# Nanobody design against the chemotaxis protein CheW

The target is the chemotaxis protein CheW from Noviherbaspirillum.

Target sequence: MDSANSSREASAALSHTPQISPDRAARRARMRDFQTHLVDRMHAARSGADAHVNGLAVVIGGSRYLLDLKQAGEITTVGAITGVPLTADWFLGLSNLRGNLISIIDLARFQGGESTVIEKDSRVVAFAPALGFNCGLLVSRVLGLRNVAEMTLKNPAAAADNPPWLARHYVDQEAQDWTELDLSLITQDSRFLHVGS

Starting nanobody, numbered sequentially along the chain: QVQLVESGGGVVQAGGSLRLSCAASGSISSFYVMAWYRQAPGNVRRLVAAIMSIDDSTNYEDSVRGRFTISRDNAENTVSLQMNSLKPEDTAIYYCNVVDLLRGLSENNQSWGQGTQVTVSS

A model of the two together, with the target as the first chain:
Amino acid sequence: MDSANSSREASAALSHTPQISPDRAARRARMRDFQTHLVDRMHAARSGADAHVNGLAVVIGGSRYLLDLKQAGEITTVGAITGVPLTADWFLGLSNLRGNLISIIDLARFQGGESTVIEKDSRVVAFAPALGFNCGLLVSRVLGLRNVAEMTLKNPAAAADNPPWLARHYVDQEAQDWTELDLSLITQDSRFLHVGS
Amino acid sequence: QVQLVESGGGVVQAGGSLRLSCAASGSISSFYVMAWYRQAPGNVRRLVAAIMSIDDSTNYEDSVRGRFTISRDNAENTVSLQMNSLKPEDTAIYYCNVVDLLRGLSENNQSWGQGTQVTVSS
Repeated sequence: MDSANSSREASAALSHTPQISPDRAARRARMRDFQTHLVDRMHAARSGADAHVNGLAVVIGGSRYLLDLKQAGEITTVGAITGVPLTADWFLGLSNLRGNLISIIDLARFQGGESTVIEKDSRVVAFAPALGFNCGLLVSRVLGLRNVAEMTLKNPAAAADNPPWLARHYVDQEAQDWTELDLSLITQDSRFLHVGS
Repeated sequence: QVQLVESGGGVVQAGGSLRLSCAASGSISSFYVMAWYRQAPGNVRRLVAAIMSIDDSTNYEDSVRGRFTISRDNAENTVSLQMNSLKPEDTAIYYCNVVDLLRGLSENNQSWGQGTQVTVSS
């Protein structure tokens, strides 16, 4: 299954050198176009014969992750987050996503890394509704879709040190490392279930 | 499980005021967020205002800031929304919501009221 459509879309969206862009409105328009096209591609990928081989590519804590398209929901810009005292530092707080109050999770911090800096490219990837959690992950960037069939599965990191929700590891054709992040398994992690400090 | 009952809705002229009330019953921890949402016909439910149990800090949607005030009475487990300077655009069903943060992040940590209608006529 081809990521040619994804690759072409990614090349068009990601490889476009920003034109000389003195105008914030022009930059904002390009960002909306990227998000719209990505949502359309996710819908198409979920419906296609190869839905299970496509993953949503994101950057968390400087590392590349793949999310299952059936587990990843909406992708939005980072809105206002209302912090909640006496919660774990990886629980950033509550944010309004299209009329729903969702919990915003800093997965980099959850894993013991540094807290994620919220920047222009930062996004929230909501959990798909079927997971039963009103949560979203704060990611540093959304890189688009990747076809896992074009990657090489590495020896599984099945050592006891890896949590079960860091599932399979891959290397792509450019020698970049990728880790599958299983949202259905992270919701079973006892630390994830208890946000009070 | 927490049960929420809203009251105080009604019909009011533009420029008028209403006070909504939400009574919570059942088991609720000391660590929660209570909020008012509204849903206009044909639209999605949107956050209006929220208040934190731990320190009474508040958050408001921009369109209501300065006109609406959310407050909490811990002794009665009641949250109120004072709505002043009402506009026709405020017409909606208003819902009370609670998120109990000691029950984790599952959808079971939330409860919703059945809603109360607010209609602002011009």

All structures and binding outcomes described here are computed predictions rather than experimental measurements.

## Position 105 of CDR3 and its companions in CDR2

The first round combines M52I and D55M in the binder's CDR2 with L105T in CDR3. The starting design, which is the first incumbent, cannot be placed reliably on CheW, so Met52, Asp55 and Leu105 have no assignable contacts. After these replacements, the predicted affinity for the target is lower. The variant's placement is also uncertain, and the loss cannot be attributed to any one change.

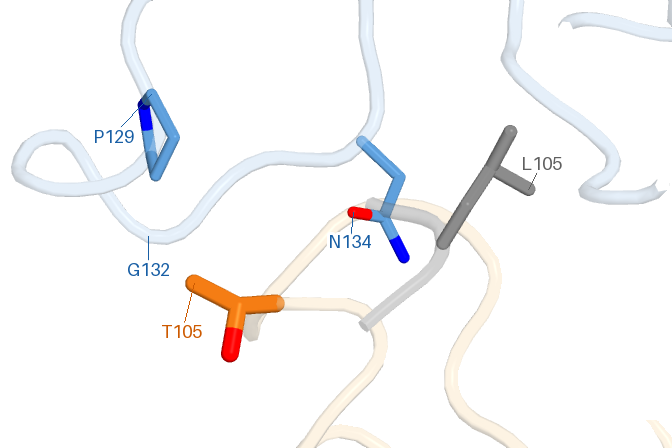
L105T near target Pro129, Gly132 and Asn134, with the old binder laid onto the new pose, the old side chain in gray, the new one in orange and target residues in blue. Here and below, any dashes link polar atoms that lie close in one sampled model; the text counts only contacts that most of the models share.

Round 2 changes the same leucine alone. Looking at L105A, the computed binding verdict is unfavorable. No trustworthy pose emerges, but alanine removes most of leucine's nonpolar surface, which may be needed here.

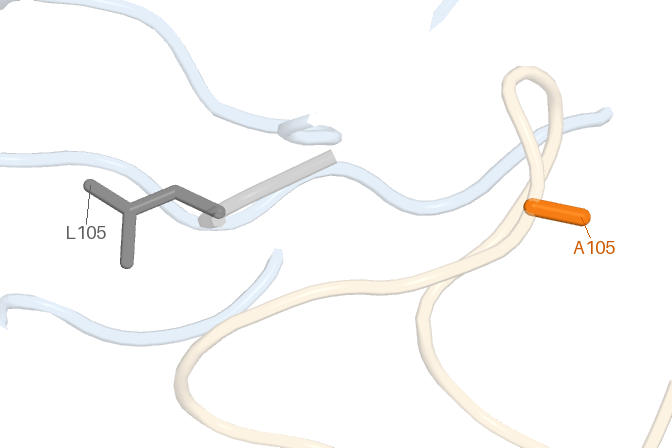
L105A, with the old binder laid onto the new pose and no target residue close enough to draw.

Round 3 removes the side chain altogether. The L105G variant is predicted to leave the binder less able to bind the target, and its pose is again unresolved. Glycine offers no side chain to bury and makes a loop more flexible, either of which could be costly.

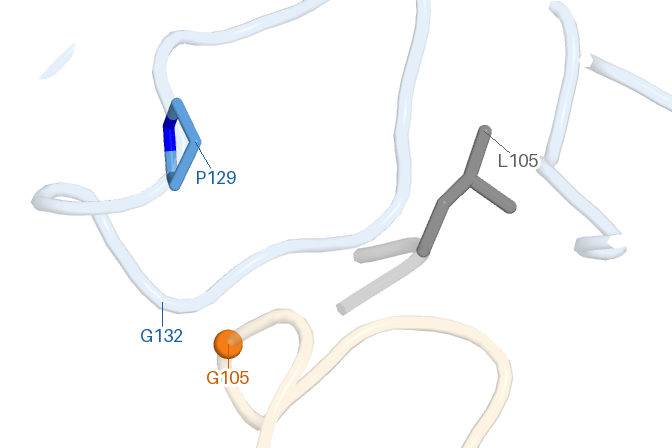
L105G near target Pro129 and Gly132, with the old binder laid onto the new pose.

Round 4 exchanges Leu105 for an aromatic residue. After L105F, the modelled affinity is about the same, and the starting design remains the incumbent. Although contacts are still unavailable, the series suggests that position 105 needs hydrophobic bulk, which leucine and phenylalanine both supply.

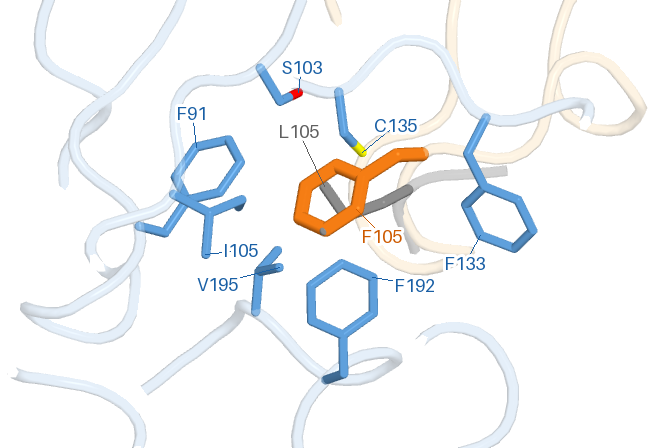
L105F among target Phe91, Ser103, Ile105, Phe133, Cys135, Phe192 and Val195.

## Positions 33, 59 and 52 in CDR1 and CDR2

Round 5 introduces V33D in CDR1, at a valine whose partners are as yet unknown. The predicted binding verdict is unfavorable, and no dependable pose results. If this position faces a nonpolar surface, aspartate would give up its surrounding water without finding a compensating partner.

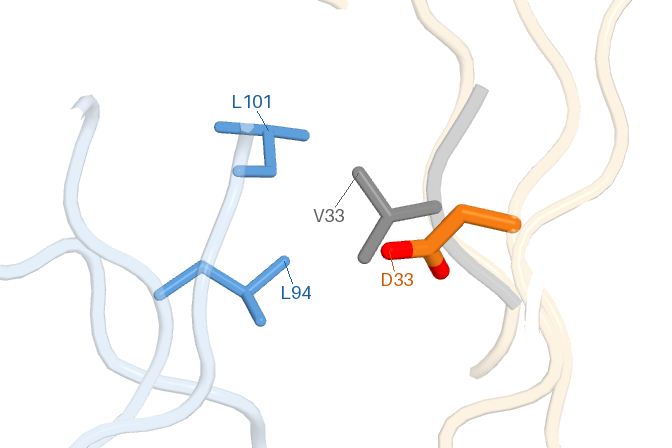
V33D beside target Leu94 and Leu101.

Round 6 makes N59Y in CDR2, where Asn59 likewise has no established contacts. The variant is expected to leave the binder about as able to bind the target. It does adopt a credible pose, in which Tyr59 rests against target Asn96 and forms a hydrogen bond to it, as suits a ring bearing a hydroxyl group. These contacts bring no clear predicted advantage, and the incumbent keeps Asn59.

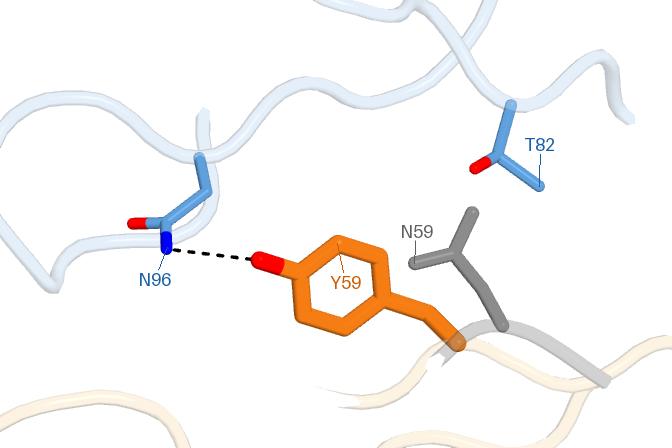
N59Y beside target Thr82 and Asn96.

Round 7 returns to Met52, still without assigned partners. After M52E, the computed affinity is lower and the placement remains uncertain. A charged carboxylate may be a poor substitute for a nonpolar side chain here, though no contacts confirm this.

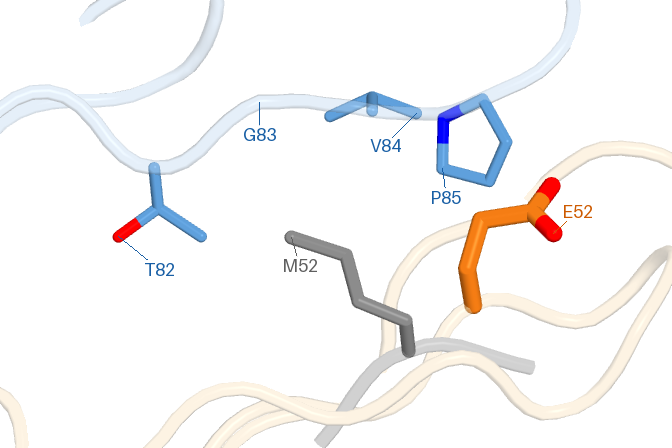
M52E near target Thr82, Gly83, Val84 and Pro85.

## Position 106 of CDR3

Round 8 replaces Ser106, whose contacts are also undefined. Looking at S106L, the modelled binding verdict is unfavorable. With no reliable pose, one can only infer that a larger, nonpolar side chain fits this part of the loop poorly.

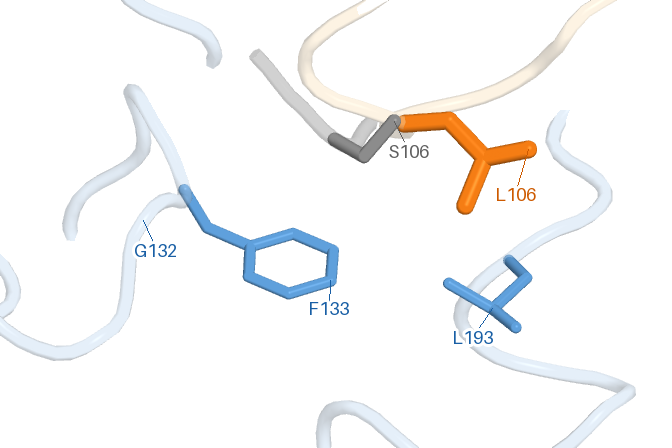
S106L near target Gly132, Phe133 and Leu193.

Round 9 substitutes tyrosine for the same serine. The S106Y variant is predicted to be less able to bind the target, and it too lacks a settled pose. Tyrosine retains a hydroxyl group but carries it on a large ring, so serine's small size may be what matters. The starting design is still the incumbent.

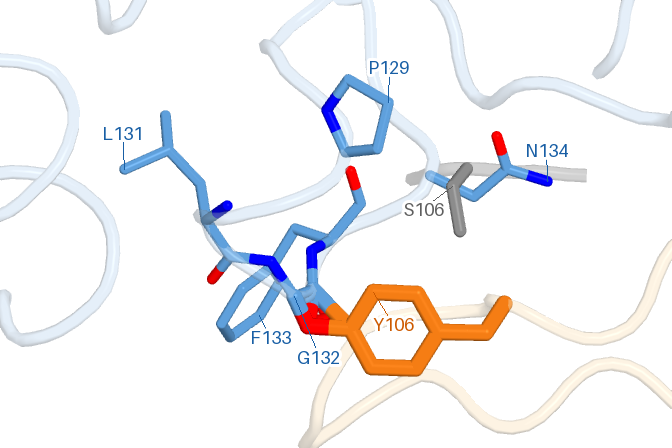
S106Y near target Pro129, Leu131, Gly132, Phe133 and Asn134, with the old binder laid onto the new pose.

## Positions 52 to 55 of CDR2 and position 107 of CDR3

Round 10 shortens Ile54 in CDR2, which has no assignable contacts, by one carbon. After I54V, the predicted affinity is higher, and the variant becomes the incumbent. The complex is now well defined, with Val54 lying against Pro85 and Leu86 in a target loop. Valine preserves isoleucine's branched, nonpolar character and may simply fit this surface more comfortably.

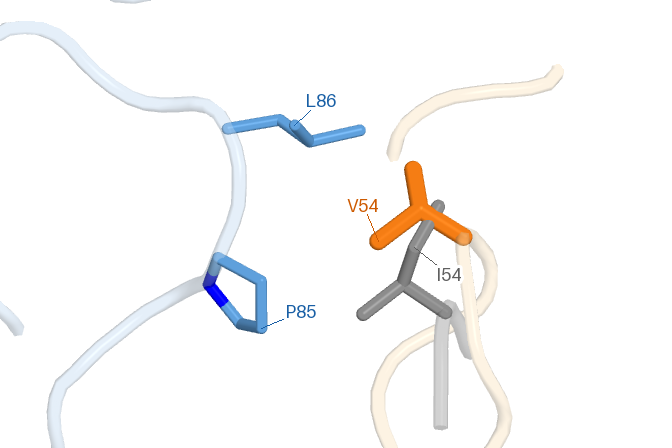
I54V against target Pro85 and Leu86.

Round 11 combines M52I, D55I and E107I. In the incumbent, Met52 contacts target Val84 and Pro85, and Asp55 contacts Pro85. Glu107 in CDR3 sits against target Gly132, and their backbones share a hydrogen bond. The computed binding verdict is favorable, and all three replacements are carried forward.

Ile52 now contacts Val84 and the strand residue Leu94, while Ile55 stays on Pro85. Ile107 keeps the backbone bond and extends its packing from Gly132 to Phe133 and Asn134. Better nonpolar packing at 52 or 107 is a plausible explanation, but this round cannot separate the contributions.

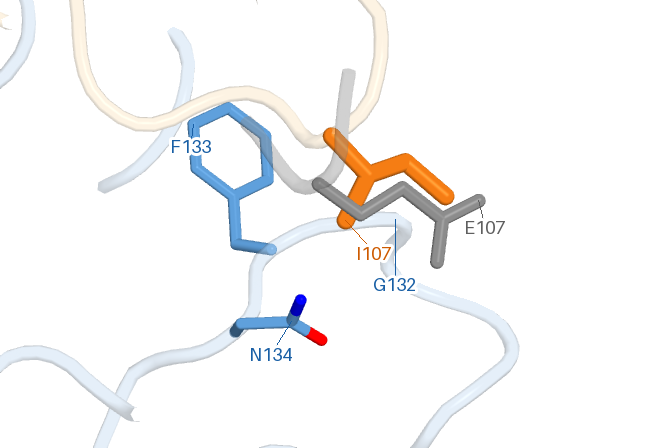
E107I beside target Gly132, Phe133 and Asn134.

Round 12 applies I55D, restoring the original aspartate in place of the isoleucine that touches Pro85. This variant is predicted to be far better able to bind the target and becomes the incumbent. Asp55 also touches Pro85, and neighboring Val54 regains its own contact with that proline.

The contacts alone hardly explain so large a change. A short polar residue may suit the shape or solvent exposure of CDR2 better than isoleucine does. The reversal also implies that the previous gain came from M52I, E107I or both, despite D55I.

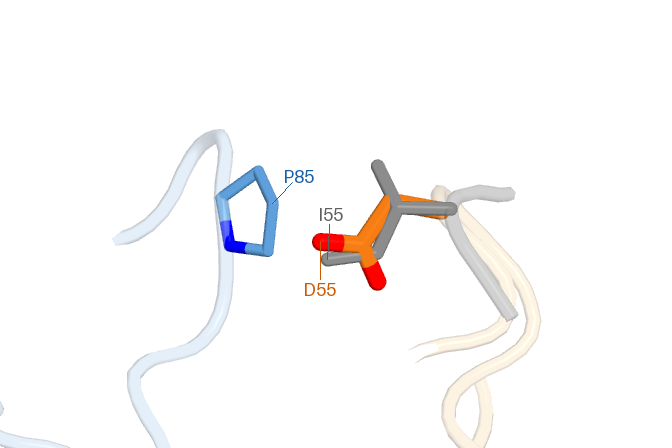
I55D beside target Pro85.

## The loops around target Val84, Pro85 and Phe133

Round 13 changes Phe31 in CDR1, which packs against target Val84 and Thr87. After F31L, the modelled affinity is higher, and Leu31 enters the incumbent. The leucine only grazes the target from Val84 to Thr87, but binder Leu101 gains a contact with Val84, and binder Leu105 gains one with target Ser103. The benefit may therefore be indirect, with removal of the ring allowing CDR3 to settle closer.

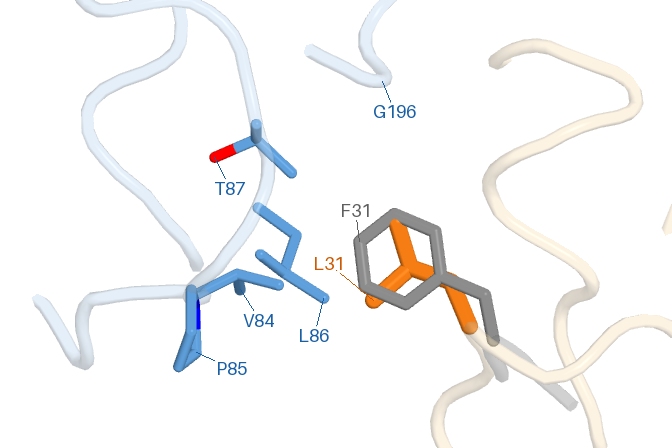
F31L near target Val84, Pro85, Leu86, Thr87 and Gly196.

Round 14 revisits Ser106, now seen resting against target Phe133. Looking at S106P, the predicted binding verdict is unfavorable, so serine stays. Pro106 still touches Phe133, and the contacts do not explain the loss. Proline may constrain the loop just before the backbone hydrogen bond at 107. Together with the leucine and tyrosine results, this suggests a preference for a small, adaptable residue.

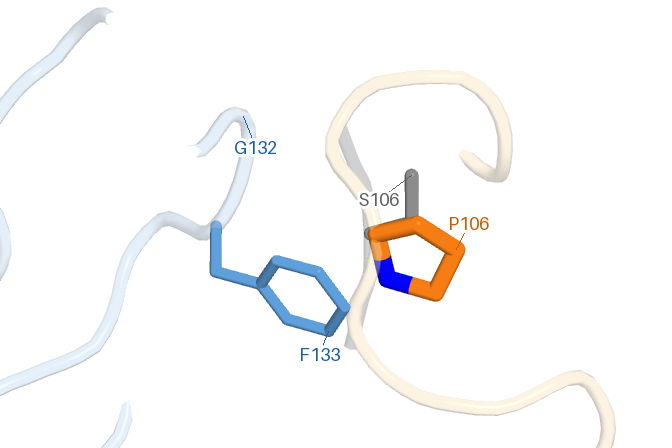
S106P beside target Gly132 and Phe133.

Round 15 makes D55N, removing the charge from the aspartate that contacts Pro85. The variant is expected to be about as able to bind the target, and the incumbent is retained. Asn55 keeps the Pro85 contact, while binder Ile107 loses its contact with target Asn134. Since aspartate and asparagine perform alike, a short polar side chain seems more important here than a negative charge.

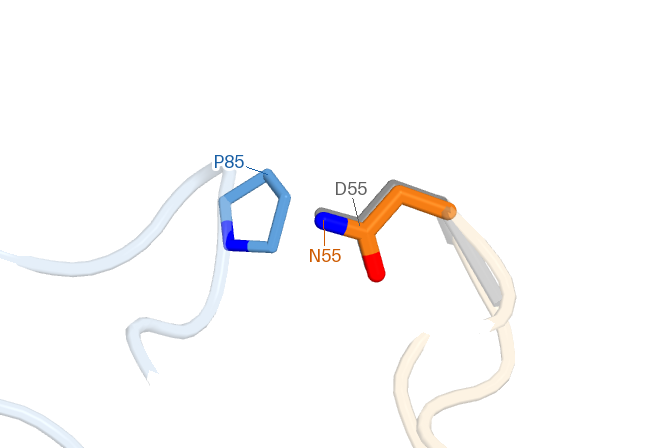
D55N beside target Pro85.

## The interface as a whole

The best design is the incumbent from round 13, carrying F31L, M52I, I54V and E107I. It has a confidently modelled interface and is predicted to bind far better than the starting nanobody.

Final sequence: QVQLVESGGGVVQAGGSLRLSCAASGSISSLYVMAWYRQAPGNVRRLVAAIISVDDSTNYEDSVRGRFTISRDNAENTVSLQMNSLKPEDTAIYYCNVVDLLRGLSINNQSWGQGTQVTVSS

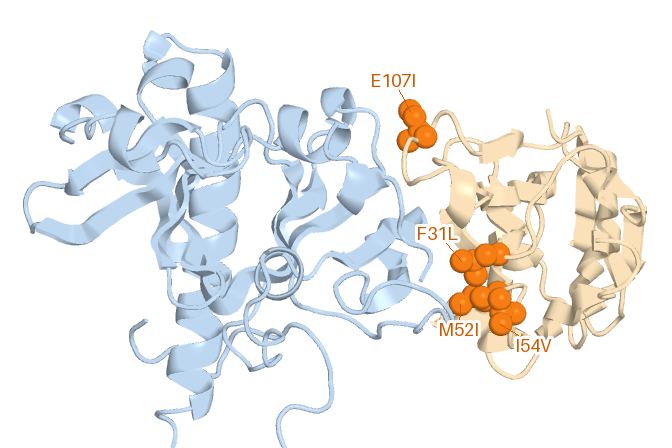
The final complex, with the target in pale blue, the binder in pale orange and side chains that differ from the start as orange spheres.

The predictions favor a binder that covers two largely nonpolar regions of CheW. At the first, binder Ile52 meets target Thr82, Val84 and Leu94, Val54 covers Pro85 and Leu86, Val33 contacts Leu94, and binder Leu101 contacts Val84. Modest aliphatic side chains suit this region, and leucine is preferred to phenylalanine at nearby position 31.

At the second, binder Leu105 sits among target Phe91, Ser103, Phe133, Cys135, Phe192 and Val195, an environment that favors a large hydrophobic side chain. Beside it, the small Ser106 rests on Phe133, and Ile107 lies along Gly132 to Asn134 with a backbone hydrogen bond to Gly132.

Other contacts support these regions. Binder Asn59 forms a hydrogen bond with target Thr82. In the framework, Tyr37, Arg46 and Leu47 bond to the target backbone at Leu101, Arg98 and Gly99, respectively, although no round tests their importance.

At binder position 55, the predictions favor a short polar residue, charged or not, over isoleucine. They also argue against acidic residues at 33 and 52, small residues at 105, and bulky residues or proline at 106.